# Designing a nanobody against a DUF1033 family protein

The target is a DUF1033 family protein from *Listeria innocua*.

Target sequence, numbered sequentially from 1: MTKWNVYLTKGEYEPWWFFEEWETSIQADFTFSEKEAAFAKYQELAEGLLRNYPNHQTKKDCLLAAWNEEEVEYCEDCEDDIQTFHGLILFFNGEVYQPTSEEKETIFKNVLTFA

Starting nanobody, also numbered sequentially: QVQLVESGGGLVQAGDSLRLSCAASGRILSFKAMAWFRQAPGKEREFVAAIFWRAGATYYADSVRGRFTISKDNAKNTVNLRMNSLKSEDTAIYYCAANKRGRTFDIYDPNDYDYWGQGTQVTVSS

Computed backbone of the complex, before any changes:
Amino acid sequence: MTKWNVYLTKGEYEPWWFFEEWETSIQADFTFSEKEAAFAKYQELAEGLLRNYPNHQTKKDCLLAAWNEEEVEYCEDCEDDIQTFHGLILFFNGEVYQPTSEEKETIFKNVLTFA
Amino acid sequence: QVQLVESGGGLVQAGDSLRLSCAASGRILSFKAMAWFRQAPGKEREFVAAIFWRAGATYYADSVRGRFTISKDNAKNTVNLRMNSLKSEDTAIYYCAANKRGRTFDIYDPNDYDYWGQGTQVTVSS
Repeated sequence: MTKWNVYLTKGEYEPWWFFEEWETSIQADFTFSEKEAAFAKYQELAEGLLRNYPNHQTKKDCLLAAWNEEEVEYCEDCEDDIQTFHGLILFFNGEVYQPTSEEKETIFKNVLTFA
Repeated sequence: QVQLVESGGGLVQAGDSLRLSCAASGRILSFKAMAWFRQAPGKEREFVAAIFWRAGATYYADSVRGRFTISKDNAKNTVNLRMNSLKSEDTAIYYCAANKRGRTFDIYDPNDYDYWGQGTQVTVSS
């Protein structure tokens, strides 16, 4: 069975750590059976993140983090503020999707940023 | 400002154990992670181990996995490195490092850490 998930996440960590219970950070889960529909949704959401947040970084091509340094949440245990990260994840059958070189140059070219 | 101070280094024999500590002083900003790096003479600083402060997740270099254990003490804002089964190849200056919040980082890359201690020498004689 083919299953694509595009996750929007929000929380203390960038989307690429996948610490225990990371799924609690999922704010939206867009599920598709078709690759092209998943890619289109991913691009739409990635463009929105890039427009709305001044800071962003990509890991493993399809893991995108975006943040505003002013968007923090107070952590009582830390007695300090914790940076909020907005994440975008593309899964194919439960694993992070690894785009081909052609997909990187065509579909993801305008939304992926590498430092 | 934040200062990191290492302690616990010394001269030991191969097979011995040592425990290093790193204390953060001053007003502590919430670090994302703290790490140990080491540098032998003539070599580049290399990653040893790291711990995410809040999540507790730990990471180790392959050369030390199974022998070294990183841990933290939240109350004292310290990170410890217990080093068992020491080898002559473990001889180095060991540095404590931490990164500040508000940015991403490569946990293995020393250039991505913002705060550094002075280092503590560990010498393992054969």

Every structure and every verdict on binding below comes from computer prediction; none has been measured.

## 1. S30P/I107L

What happens when the starting nanobody takes S30P in CDR1 and I107L in CDR3? The variant is predicted to leave the stability of the complex about the same, so both mutations are dropped. Ser30 only grazes the target's Cys78 and Asp80, while Pro30 packs against Cys78. Ile107 packs against the target's Trp17, and Leu107 has no lasting contact. A small gain at one position may offset a small loss at the other.

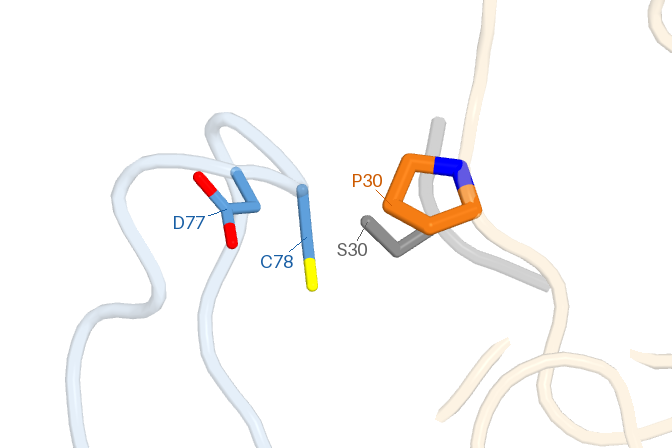
S30P near the target's Cys78 and Asp77, with the old side chain gray, the new one orange, the target's residues blue, and the old binder laid onto the new pose. The close-ups each come from a single predicted structure, whose polar contacts are dashed; the text goes by what most predictions agree on, which may be fewer bonds.

## 2. I28R/G102N

Can I28R in CDR1, together with G102N in CDR3, improve on the starting design? This variant is predicted to stabilize the complex, and it becomes the best design so far. Ile28 has no steady contact, whereas Arg28 lies against the target's Asp80. Nearby, the binder's Ser30 gains a hydrogen bond to Asp80 and Lys100 a salt bridge with it. Asn102 does little more than graze Gln83. Positive charge beside an acidic residue is a likely reason, though the two mutations were not tested apart.

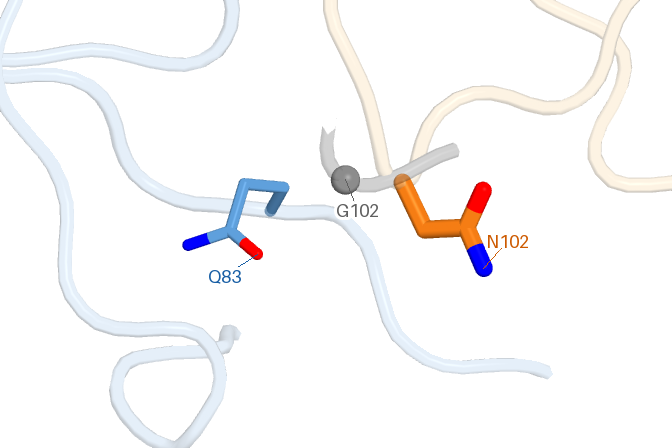
G102N near the target's Gln83.

## 3. F52Y/N102H

Phe52 in CDR2 packs against three aromatic target residues, Tyr13, Trp17 and Phe19. Does it matter if F52Y adds a hydroxyl to that ring, while N102H changes CDR3? The variant is predicted to destabilize the complex by a large margin, and the best design so far stands. The model cannot place the altered binder reliably, so no new contacts can be read. The added polarity may suit these aromatic neighbors poorly, but N102H could also contribute.

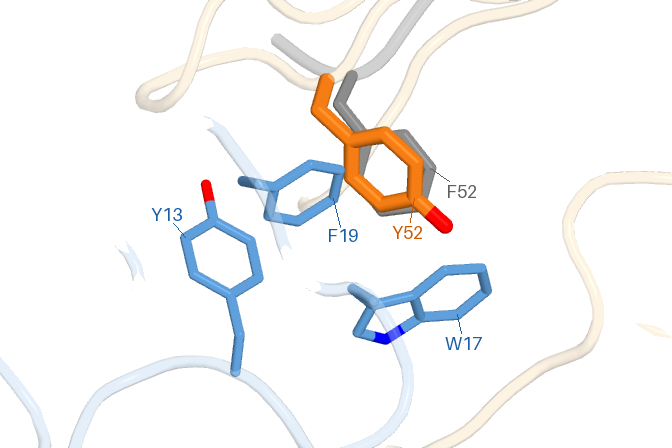
F52Y near the target's Tyr13, Trp17 and Phe19.

## 4. A57M/R101K

How does the best design so far respond to a larger side chain in CDR2, A57M, and a swap of one positive residue for another in CDR3, R101K? It is predicted to become less stable in complex with the target, and neither mutation is kept. Met57 still packs against the target's Phe19, as Ala57 does. Arg101, however, forms a salt bridge with Glu12 and packs on Ile82, and Lys101 holds neither contact. Keeping the charge does not seem to be enough if the side chain no longer reaches its partners.

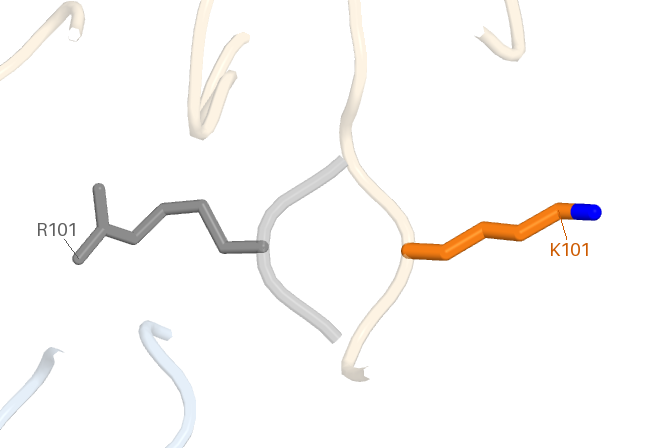
R101K, with the old binder laid onto the new pose and no target residue close enough to be drawn.

## 5. R28F/S30N

What if CDR1 exchanges a charge for an aromatic ring through R28F, and gains a longer polar side chain through S30N? The pair is predicted to destabilize the complex, so Arg28 and Ser30 remain. Asn30 reproduces Ser30's contacts, packing on the target's Cys78 and Asp80 and hydrogen bonding to Asp80. Arg28 leans on Asp80, but Phe28 settles against Glu79, where a nonpolar ring offers the acid no opposite charge. Elsewhere, the binder's Thr104 loses its packing on Glu14.

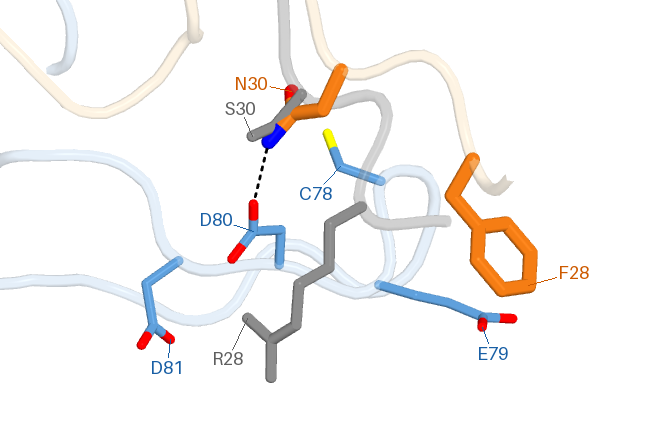
R28F and S30N near the target's Cys78, Glu79 and Asp80.

## 6. K32R/R103Y

Would K32R in CDR1 and R103Y in CDR3 make a better match? The variant is predicted to stabilize the complex and is the new best design so far. Arg32 preserves Lys32's salt bridge with the target's Glu14. The larger change is at 103: Arg103 only skims Glu14 and Phe85, while Tyr103 packs on Trp67, Gln83 and Phe85 and hydrogen bonds to Gln83. Phe105 also comes to pack on Trp17, although Thr104 gives up contacts with Glu14, Gln57 and Trp67. An aromatic side chain plausibly suits the Trp67 and Phe85 surface better than a charged one.

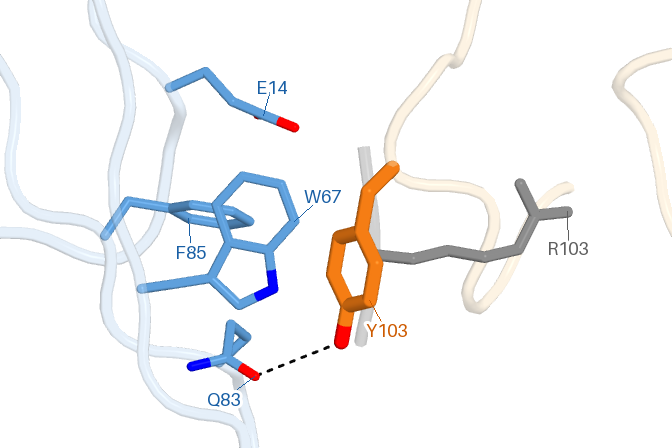
R103Y near the target's Trp67, Gln83 and Phe85.

## 7. F52N/F105Y

Can Phe52 give way to a small polar residue, F52N, while CDR3 takes F105Y? The complex is predicted to be strongly destabilized, and both phenylalanines stay. In the best design so far, Phe52 packs on the target's Tyr13, Trp17 and Phe19, and Phe105 packs on Trp17. The variant has no dependable predicted placement, so its replacement contacts are unknown. Asparagine has no ring to offer the aromatic cluster, which may explain part of the loss.

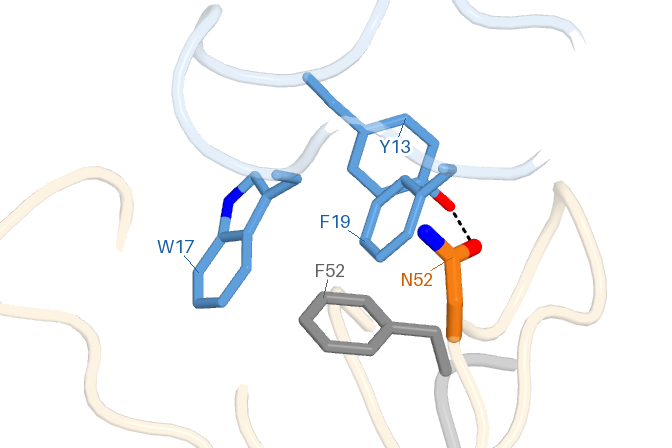
F52N near the target's Tyr13, Trp17 and Phe19.

## 8. F52W/A55M

If position 52 must be aromatic, is a bigger ring acceptable? Here F52W is joined by A55M, also in CDR2. The variant is predicted to destabilize the complex, and it is not carried forward. Yet Trp52 packs on the same Tyr13, Trp17 and Phe19 of the target. Met55 likewise keeps the backbone hydrogen bond to Tyr13 and the packing on Tyr13 and Phe19. The listed contacts do not explain the loss.

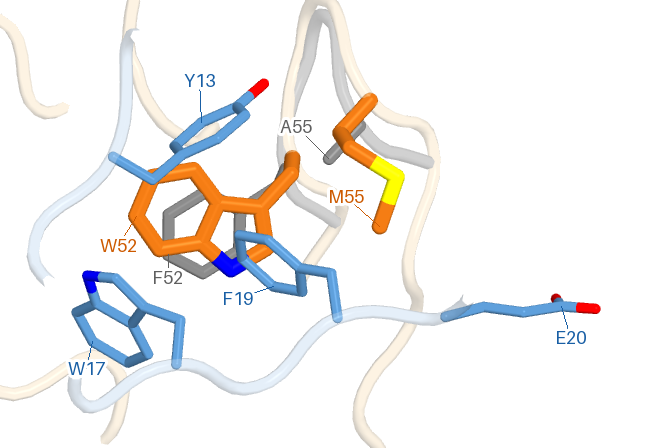
F52W and A55M near the target's Tyr13, Trp17 and Phe19.

## 9. R54E/F105I

What does reversing a charge in CDR2 do, when R54E is combined with F105I in CDR3? It is predicted to destabilize the complex greatly, and the best design so far is unchanged. Arg54 packs on the target's Glu12 and forms a salt bridge with it; Glu54 merely brushes Tyr13. Phe105's packing on Trp17 also shrinks to a glancing touch from Ile105. New packing by the binder's Tyr59 on Trp17, Tyr103 on Glu69 and Thr104 on Trp67 does not make up for this. Placing a negative charge near Glu12 probably invites repulsion.

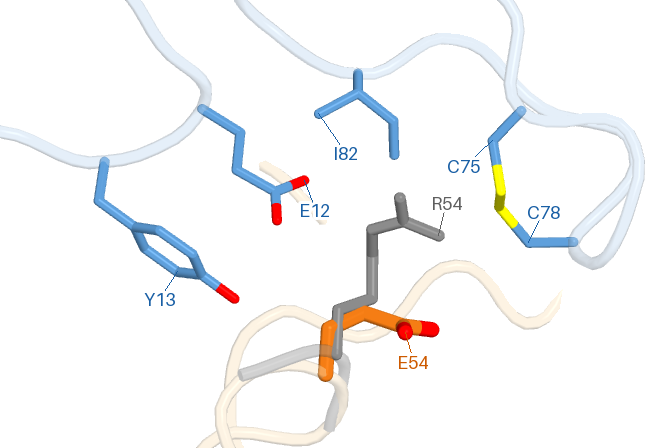
R54E near the target's Glu12, Tyr13 and Ile82.

## 10. A57V/Y103I

Does Tyr103 need its ring and hydroxyl, or will a greasy side chain do? The test is Y103I, alongside A57V in CDR2. The variant is predicted to destabilize the complex, so neither mutation is adopted. Val57 keeps Ala57's packing on the target's Phe19. Ile103 still packs on Trp67 and Phe85 but loses both the packing and the hydrogen bond to Gln83. Isoleucine's side chain has no polar group to replace that bond, a likely contributor.

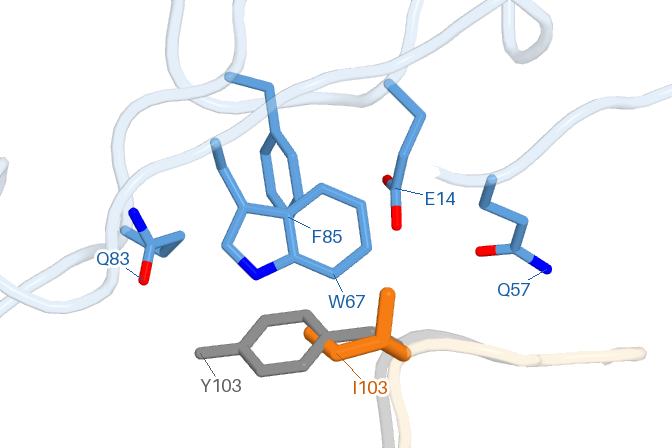
Y103I near the target's Trp67, Gln83 and Phe85.

## 11. F52W/T104Y

How does F52W fare with a different companion, T104Y in CDR3? This time the complex is predicted to be about as stable as before, and the best design so far is retained. Trp52 again packs on the target's Tyr13, Trp17 and Phe19. Thr104 barely meets Gln57, while Tyr104 packs on both Gln57 and Trp67. Arg54 adds packing on Ile82, but Phe105 loses Trp17. These gains and losses may roughly cancel.

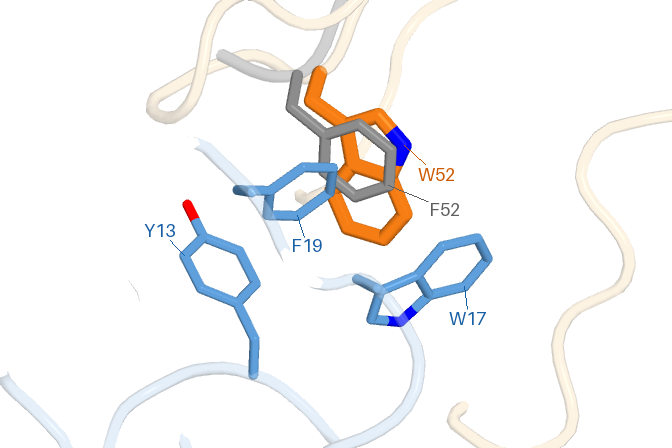
F52W near the target's Tyr13, Trp17 and Phe19.

## 12. F52E/R101H

What if position 52 carries a negative charge, F52E, and CDR3 takes R101H? The variant is predicted to destabilize the complex by a wide margin, and it is set aside. The residues replaced are Phe52, packed on the target's Tyr13, Trp17 and Phe19, and Arg101, in a salt bridge with Asp80. No trustworthy placement of the variant emerges, so the new contacts stay unknown. A charged side chain is a poor substitute for a ring among aromatic residues, but the loss of Arg101 may matter too.

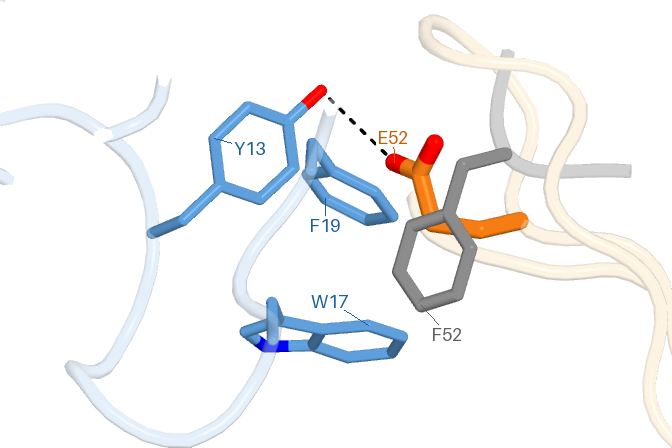
F52E near the target's Tyr13, Trp17 and Phe19.

## 13. R28I/W53L

Arg28 packs on the target's Asp80 and forms a salt bridge with it. What follows from removing that charge with R28I, and adding W53L in CDR2? The variant is predicted to stabilize the complex, and it becomes the best design so far. Neither Ile28 nor Leu53 has a steady target contact, and Trp53 had none either. Instead, the binder's neighboring Arg27 gains a side-chain hydrogen bond to the backbone of Asp77 and packs on Cys78 and Glu79, while Ser30 loses Asp80. Perhaps Arg27 takes over the job of meeting this acidic stretch; the separate effect of W53L is unknown.

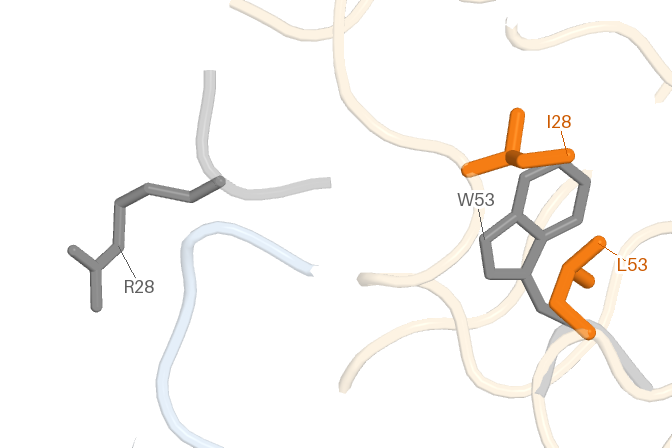
R28I and W53L, with the old binder laid onto the new pose and no target residue close enough to be drawn.

## 14. R54L/Y103A

Can Arg54 be replaced by an uncharged side chain, R54L, while Y103A trims CDR3? The complex is predicted to be much less stable, and both original residues remain. Leu54 still packs on the target's Ile82 and reaches Cys78, but the packing and salt bridge with Glu12 are gone. Ala103 keeps Trp67 and loses Gln83 and Phe85. Arg101 trades its salt bridge with Asp80 for packing on Ile82, Tyr59 gains Phe19, and Arg27 and Ser30 both lose Cys78. Leucine cannot answer Glu12's charge, though the shrunken 103 side chain may share the blame.

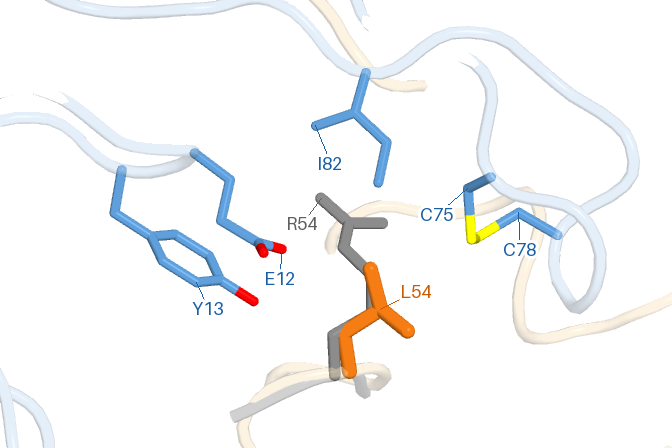
R54L near the target's Glu12, Cys78 and Ile82.

## 15. S30V/Y103T

What do S30V in CDR1 and Y103T in CDR3 do together? They are predicted to destabilize the complex, so the best design so far keeps Ser30 and Tyr103. Val30 packs on the target's Asp80 instead of Cys78. Tyr103's packing on Trp67, Gln83 and Phe85 disappears, with no steady contact from Thr103, and Arg101 loses its salt bridge with Asp80. Threonine is probably too small to cover the surface that tyrosine does.

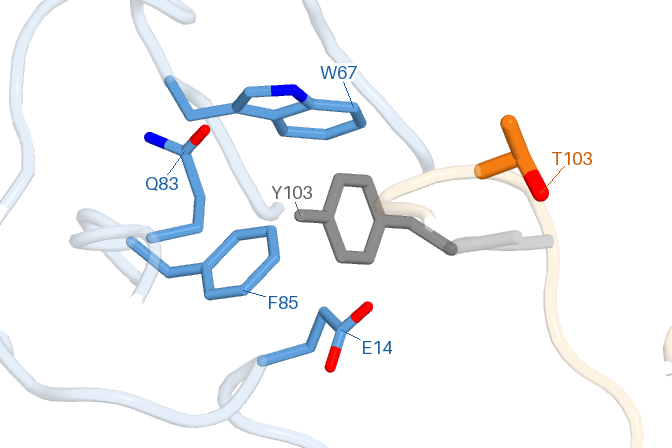
Y103T near the target's Trp67, Gln83 and Phe85.

## 16. F52L/Y103A

Is a nonpolar side chain without a ring enough at position 52? F52L is paired here with Y103A. The variant is predicted to destabilize the complex, and it is not kept. Leu52 holds on to the target's Trp17 and Phe19 but loses Tyr13. Ala103 gives up Tyr103's packing and just touches Gln57. Asn102 moves in on Gln83 and Phe85, yet Thr104 loses Gln57 and Arg101 its salt bridge with Asp80. Both replacements are smaller than the aromatic residues they displace, which may leave less surface covered.

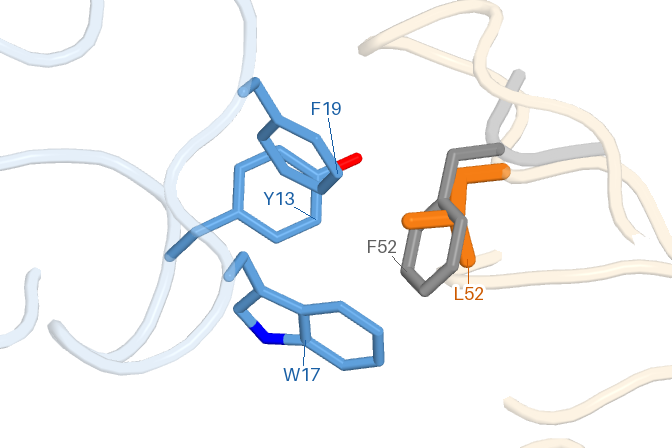
F52L near the target's Tyr13, Trp17 and Phe19.

## 17. R32Y/Y103R

Suppose CDR1 gains a ring through R32Y and CDR3 gives one up through Y103R: does the exchange pay? The variant is predicted to destabilize the complex, and the best design so far stays in place. Tyr32 replaces Arg32's salt bridge to the target's Glu14 with hydrogen bonds to Glu14 and Trp17 and packing on Tyr13. Arg103, however, has no steady contact where Tyr103 packed on Trp67, Gln83 and Phe85, and Arg101 loses its salt bridge with Asp80. Arginine lacks the ring that seems to suit this patch.

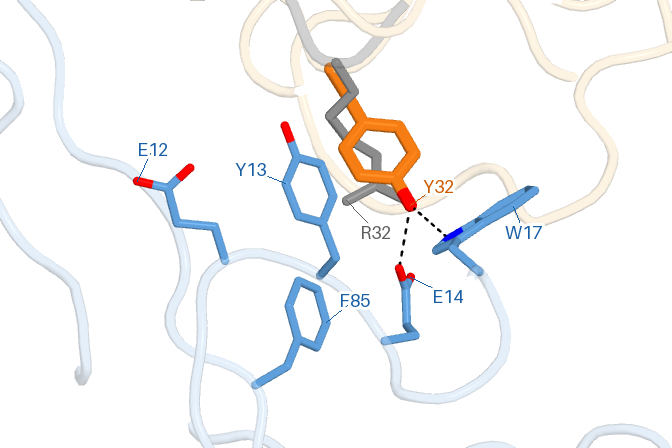
R32Y near the target's Tyr13, Glu14 and Trp17.

## 18. R27N/R32L

Can CDR1 do without two of its positive charges, through R27N and R32L? The complex is predicted to be destabilized, and both arginines are retained. Asn27 hydrogen bonds to the backbone of the target's Asp77 and Cys78 and still packs on Cys78, but Arg27's packing and salt bridge with Glu79 are lost. Leu32 packs on Tyr13 in place of the salt bridge with Glu14. Ser30 shifts from Cys78 to Asp80, and Arg101 loses its salt bridge with Asp80. Fewer positive charges facing acidic residues is a plausible cause.

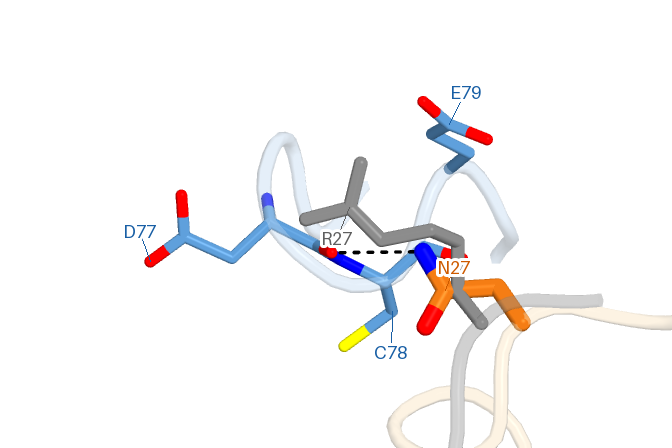
R27N near the target's Asp77, Cys78 and Glu79.

## The overall best

The best design overall is the one reached with R28I/W53L. It differs from the start by K32R, W53L, G102N and R103Y; position 28 has returned to isoleucine. It is predicted to stabilize the complex by a large margin over the starting nanobody.

Final nanobody sequence: QVQLVESGGGLVQAGDSLRLSCAASGRILSFRAMAWFRQAPGKEREFVAAIFLRAGATYYADSVRGRFTISKDNAKNTVNLRMNSLKSEDTAIYYCAANKRNYTFDIYDPNDYDYWGQGTQVTVSS

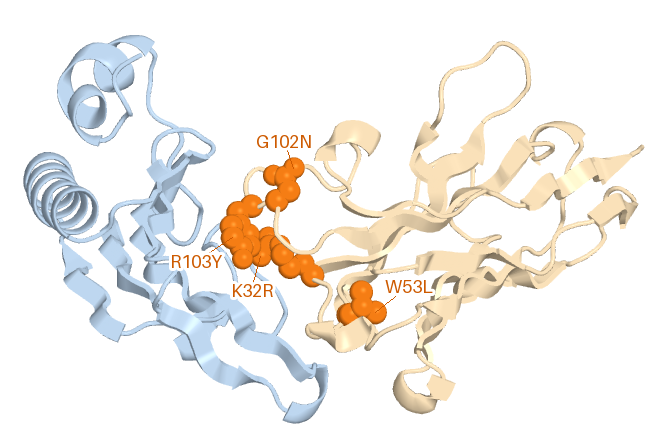
The whole final complex, with the target pale blue, the binder pale orange, and the side chains that differ from the start shown as orange spheres.

## What this target wants from a binder

The predictions favor a binder that presents aromatic side chains to the target's aromatic surface and positive ones to its acidic residues.

Position 52 sits against Tyr13, Trp17 and Phe19, and phenylalanine is the safest choice there. Tryptophan keeps the same contacts, with a neutral result in one pair and a loss in another. Tyrosine, asparagine and glutamate all appear in variants with large predicted losses, and leucine in one with a plain loss. Position 103 favors tyrosine, facing Trp67, Gln83 and Phe85; isoleucine, alanine, threonine and arginine each occur only in variants predicted to be worse. Phe105 adds packing on Trp17, and both pairs that replace it lose heavily.

Arginine at 54 answers Glu12, and variants with glutamate or leucine there fare much worse. A positive residue at 32 pairs with Glu14, while Arg27, Lys100 and Arg101 address Glu79 and Asp80. Position 28 is less clear: arginine arrives in one improvement and leaves in another, so charge there seems useful only when Arg27 is not already doing the work.

Small residues at 55 and 57 are sensible defaults beside Tyr13 and Phe19. Larger ones preserve the contacts but bring no predicted gain. What to avoid, above all, is polarity or negative charge at 52 and loss of positive charge at 54. Because every variant carries two mutations, these lessons remain tentative about how much each change contributes alone.